The target is an HPt domain-containing protein from unclassified Gammaproteobacteria, possibly one domain of a longer chain: MINLNYLKTIFGDDQKEINEFLNLFVNSAQKSVQEIEQATQNKNVRLLKFQLHKLKGSAGNSGFVKLADVCQQAEDHIEQQDWTLIARDCLEIKNYILRLENEVAKKSIACS

The starting binder is a nanobody: QVQLQESGGGLVQAGGSLRLSCAASGNPISDLAIGWYRQAPGKEREFVAAIFPGDLIYYADSVKGRFTISRDNAKNTVYLQMNSLKPEDTAVYYCASLPDGYWGQGTQVTVSS

The site is helical. Target I10, F11, F21, L24 and F25 offer a hydrophobic surface, accompanied by charged K16, E17 and E20 and by a stretch from H53 to S62. The nanobody meets it with CDR2 residues F52, P53, L56 and Y58, helped by CDR1, CDR3 and the framework. Numbering is sequential along each chain, with no antibody scheme applied.

All structures and outcomes here are computed, and none has been confirmed by experiment. Each design is compared with the template, the best design up to that point.

## Design 1: positions 52 and 98

F52->Y in CDR2 with L98->I in CDR3 decreases predicted affinity. In the template, F52 rests on target F21 and N61, and L98 on target I10. The variant cannot be placed reliably, so the effects of the added hydroxyl and the shifted branch cannot be separated.

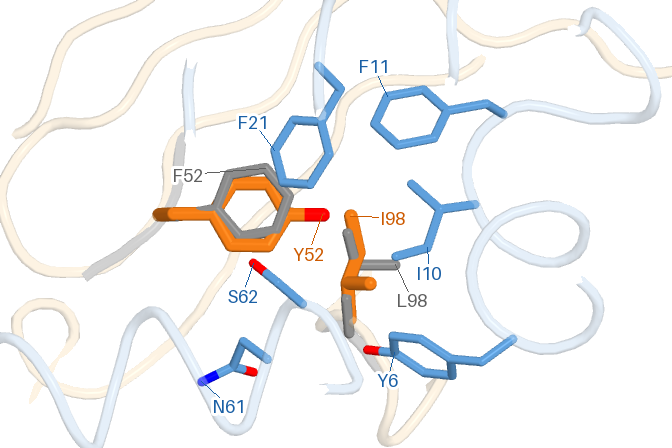
F52->Y and L98->I overlaid on the template pose near target I10, F21 and N61, with old side chains gray, new ones orange and target residues blue. Throughout, dashed lines are the polar contacts of just the one model drawn; a bond that most other predictions lack is treated as absent in the text.

## Design 2: position 58

Y58->K gives a poorer predicted binder. The tyrosine lies against target F11, E17, E20, F21 and L24, hydrogen bonding to E20 and the E17 backbone. Lysine might seem suited to those glutamates, but no dependable pose emerges, perhaps because its charge would also sit among hydrophobic residues.

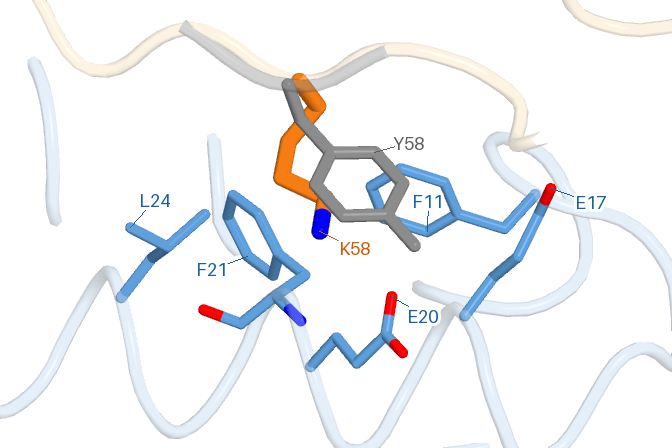
Y58->K overlaid on the template pose near target F11, E17, E20, F21 and L24.

## Design 3: position 58

With Y58->M, the modelled interface improves. Methionine touches the same target residues without the hydrogen bonds, suggesting that flexible, uncharged packing matters more here. Nearby, binder F52 gains contact with target F11, while binder L56 loses target F21. This design becomes the template.

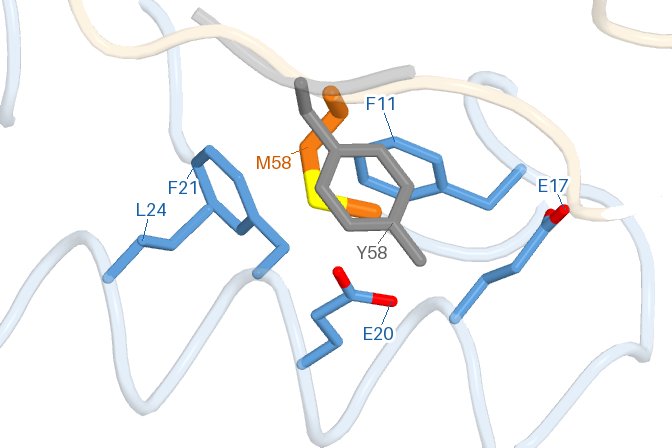
Y58->M with target F11, E17, E20, F21 and L24.

## Design 4: positions 56 and 57

Combining L56->Y and I57->M in CDR2 makes the modelled interface deteriorate sharply. L56 sits against target F25, whereas I57 only grazes target L24. The variant's pose is uncertain. A ring may be too bulky at 56, but either substitution could be responsible.

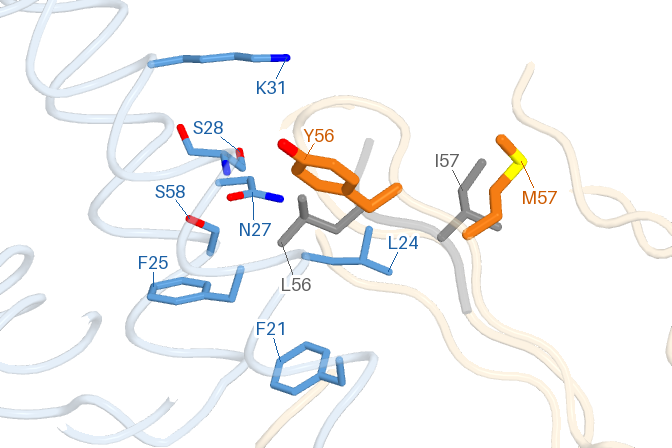
L56->Y and I57->M near target F21, L24, F25 and S28.

## Design 5: position 53

P53->W is disfavored by the calculation. Proline contacts target G57 and N61; tryptophan keeps G57 but trades N61 for target H53. The large ring apparently fails to make up for leaving N61.

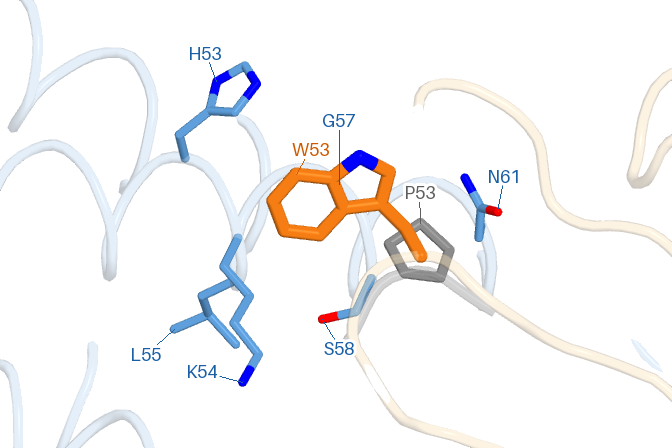
P53->W with target H53, G57 and N61.

## Design 6: position 59

Y59->M leaves predicted affinity essentially unchanged. Both side chains merely brush target E17, so this CDR2 position probably contributes little. The template keeps its tyrosine.

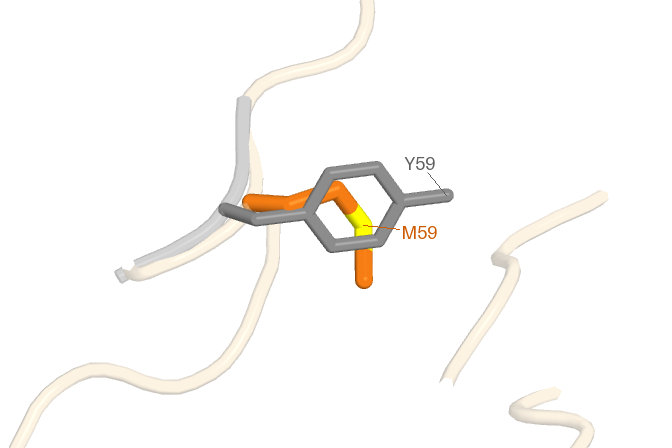
Y59->M, with no target residue close enough to be drawn.

## Design 7: position 52

The F52->L variant is predicted to bind much more weakly. In the current template the phenyl ring reaches target I10, F11, F21 and N61. Leucine yields no trustworthy pose; though hydrophobic, it may be too small to span those residues.

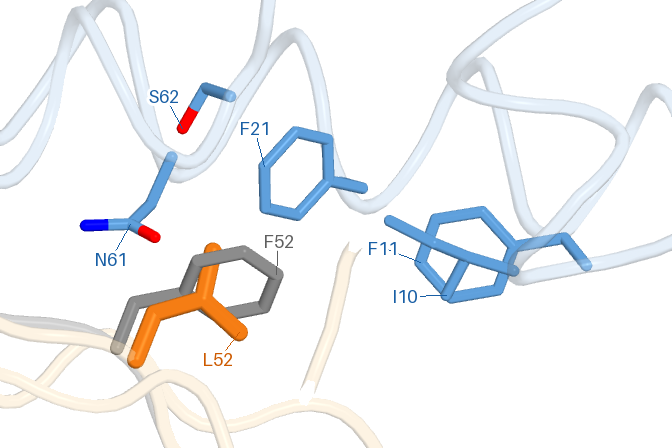
F52->L near target I10, F11, F21 and N61.

## Design 8: position 54

G54->K in CDR2 greatly decreases predicted affinity. The glycine only just reaches the target's own K54, and the variant has no well-defined placement. Like charges may repel, or the loop may simply need glycine's small size and backbone freedom.

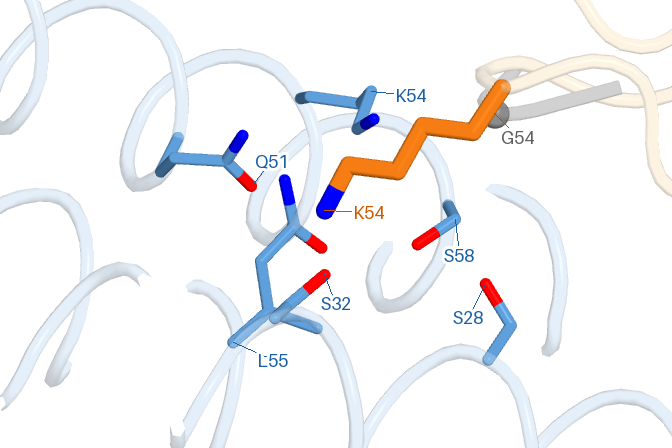
Binder G54->K overlaid on the template pose near target S28, K54 and S58.

## Design 9: position 53

After P53->Q, the modelled interface is about as good as before. Glutamine retains target G57 and N61 and adds hydrogen bonding to N61, including a backbone interaction. Those bonds bring no evident gain, possibly offset by losing proline's rigidity. P53 stays.

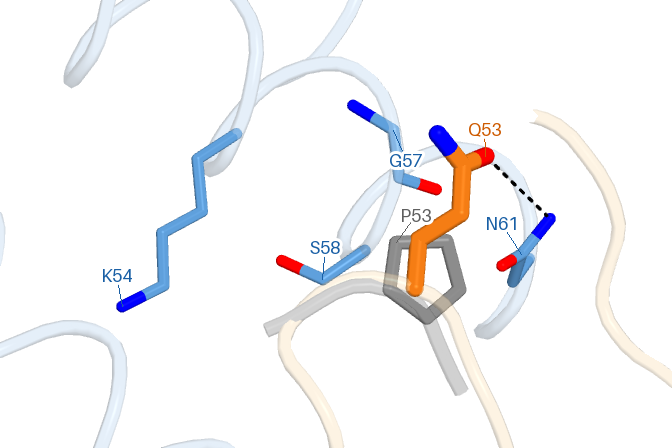
P53->Q with target G57, S58 and N61.

## Design 10: position 52

F52->Q produces a far poorer predicted binder. The ring that covers target I10, F11, F21 and N61 is gone, and the complex cannot be modelled with confidence. An amide could suit N61 but is probably a poor partner for the hydrophobic residues.

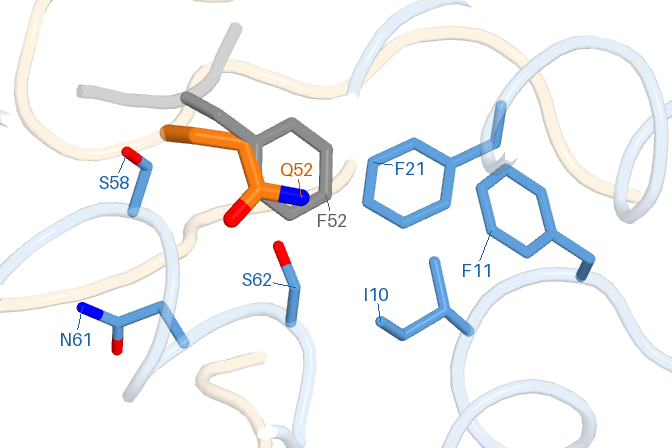
F52->Q near target I10, F11, F21 and N61.

## Design 11: position 56

The calculation strongly disfavors L56->W. Leucine leans on target F25, while tryptophan gives no reliable arrangement. As a lone substitution, it supports the suspicion from design 4 that this spot has little room for an aromatic ring.

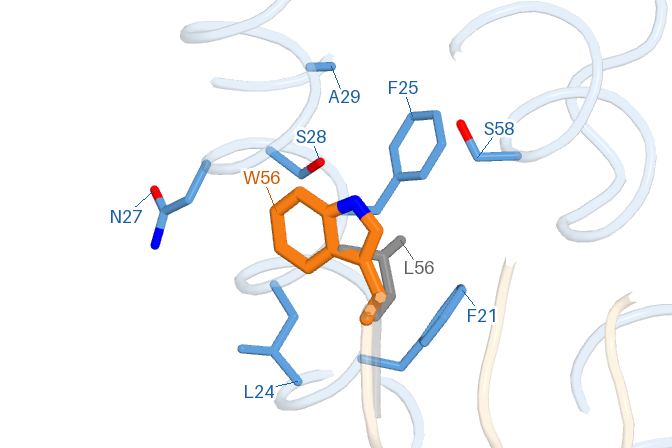
L56->W overlaid on the template pose near target F21, L24, F25 and S28.

## Design 12: positions 57 and 98

With I57->V and L98->I, the nanobody is predicted to bind more weakly. Position 57 still skims target L24, and position 98 still rests on target I10. These unchanged contacts do not explain the decline.

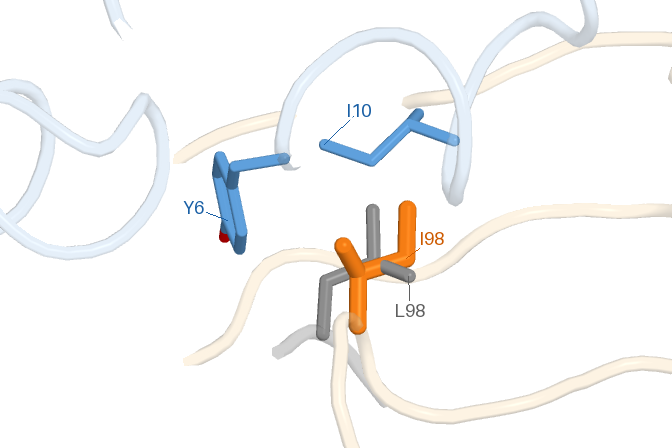
L98->I with target Y6 and I10.

## Design 13: positions 54 and 56

Predicted affinity decreases steeply when G54->A is paired with L56->V. The template's glycine lies at the edge of target K54 and its leucine against target F25; the variant finds no convincing pose. Alanine may crowd the loop, valine may be too short, or both.

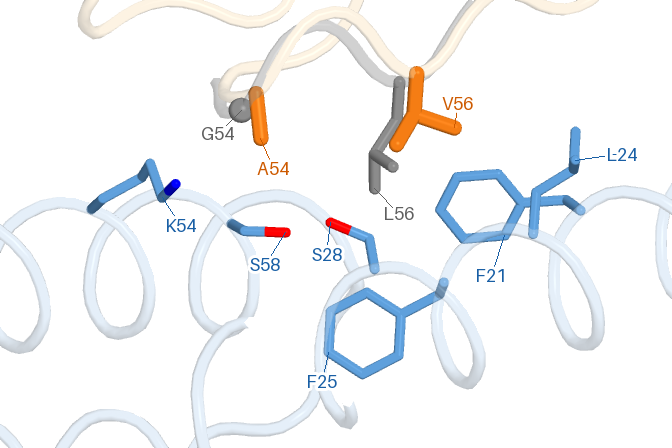
Binder G54->A and L56->V near target F21, F25, S28 and K54.

## Design 14: positions 56 and 98

L56->I together with L98->E gives a much better predicted binder. Where leucine contacts target F25, isoleucine reaches F21, L24, F25 and S28. E98 gives up leucine's contact with target I10 and has no stable partner. CDR3 also resettles: binder P99 moves from target Y6 to T9 and I10, and binder D100 meets T9. Framework D61 no longer sits near the like charge of target E20.

The broader packing at 56 is an attractive explanation, but neither substitution is tested alone. Both enter the template.

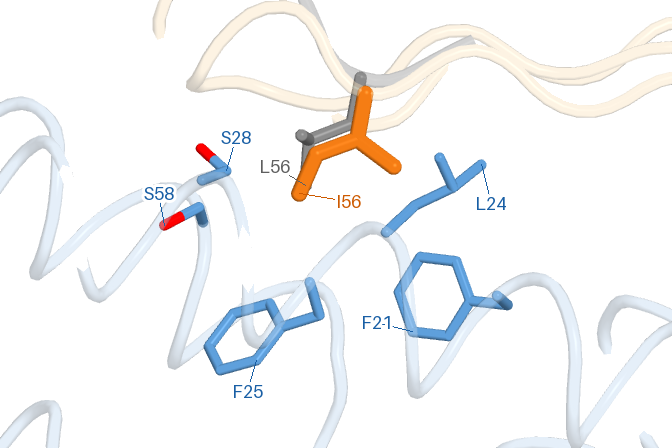
L56->I with target F21, L24, F25 and S28.

## Design 15: position 99

P99->R in CDR3 increases predicted affinity. Proline lies on target T9 and I10, whereas arginine packs against target Y6 and N61. Binder E98 now contacts I10, and binder D100 leaves T9. No salt bridge to the target appears for arginine, so its reach may be what helps. R99 is carried forward.

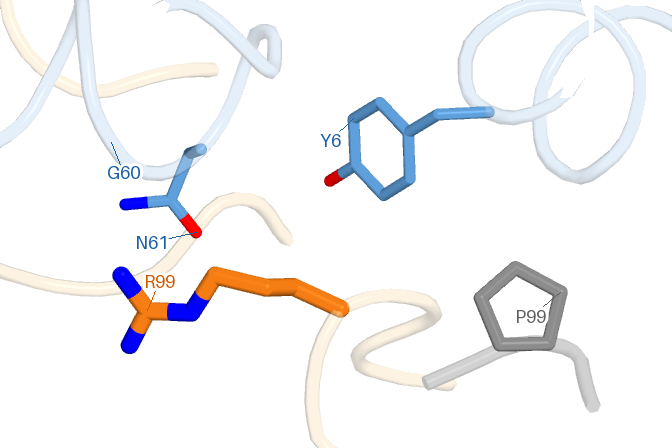
P99->R with target Y6, G60 and N61, the previous binder overlaid on the new pose.

## Design 16: positions 31 and 54

D31->H in CDR1 plus G54->Y causes the modelled interface to deteriorate substantially. Histidine keeps the backbone hydrogen bond to target N61 but replaces aspartate's hydrogen bond to target H53 with packing. Tyrosine lies on target K54, and glycine's backbone hydrogen bond to target S28 disappears. Binder P53 also loses target S58, and binder I56 loses S28. This suggests a displaced CDR2, although the change at 31 may share the blame.

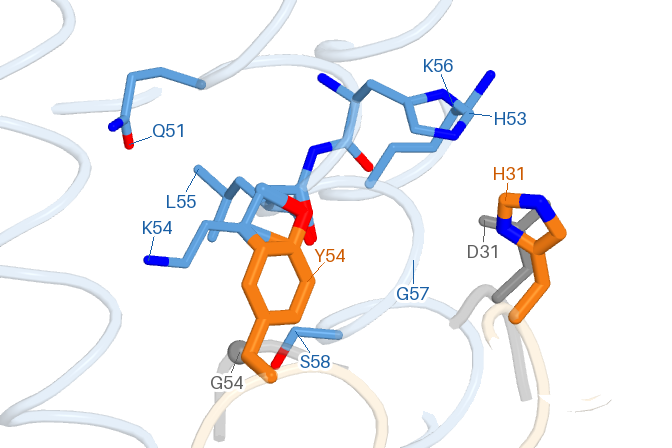
Binder D31->H and G54->Y with target H53, K54 and S58.

## Design 17: position 52

F52->Y, this time alone, is strongly disfavored by the calculation. Phenylalanine sits among target I10, F11, F21 and N61, and adding a hydroxyl leaves the pose unresolved. The site seems unable to accommodate the extra size or polarity, which may also have hurt design 1.

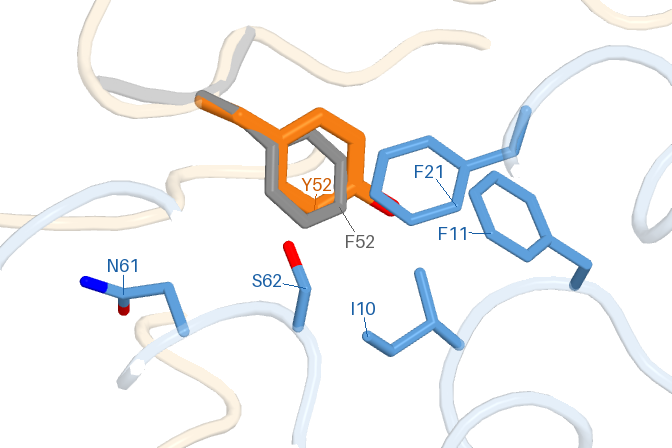
F52->Y overlaid on the template pose near target I10, F11, F21 and N61.

## The resulting nanobody

Design 15 is the best overall, with a confidently modelled interface and far higher predicted affinity than the start. It carries L56->I, Y58->M, L98->E and P99->R: QVQLQESGGGLVQAGGSLRLSCAASGNPISDLAIGWYRQAPGKEREFVAAIFPGDIIMYADSVKGRFTISRDNAKNTVYLQMNSLKPEDTAVYYCASERDGYWGQGTQVTVSS

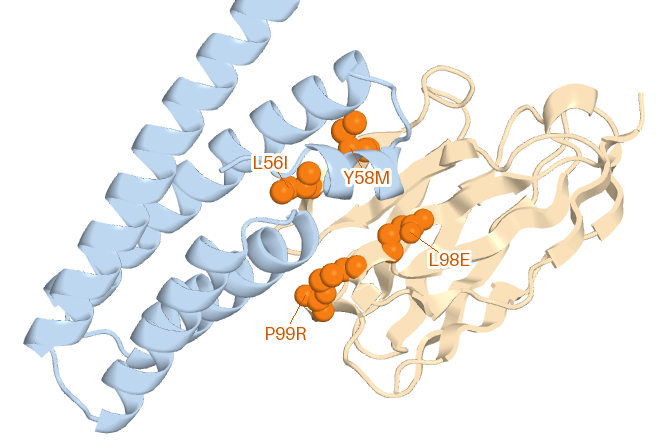
The final complex, with the target pale blue, the binder pale orange and the substituted side chains as orange spheres.

## What this target wants

The predictions favor a closely fitted nonpolar CDR2 over target I10, F11, F21, L24 and F25. That means phenylalanine at binder 52, flexible methionine at 58 and a medium-sized aliphatic residue at 56, where isoleucine's advantage is seen only alongside E98. Binder G54 is best left alone, since every design replacing it fares far worse, though only lysine is tried by itself.

Target N61 is another focus, engaged by binder D31, A33, F52, P53 and R99. Position 53 accepts proline or glutamine, both of which keep that contact, and a long arginine is preferred to proline at 99. The framework adds salt bridges from D61 to target K16 and from K64 to target E20, a hydrogen bond from Y37 to the target I10 backbone, and F47 packing on target F11 and E17; none of these positions is varied.

The calculations argue against leucine, glutamine or tyrosine at binder 52, tryptophan at 53 or 56, and lysine at 54 or 58. On this surface they appear to reward fit more than added bulk or extra hydrogen bonds.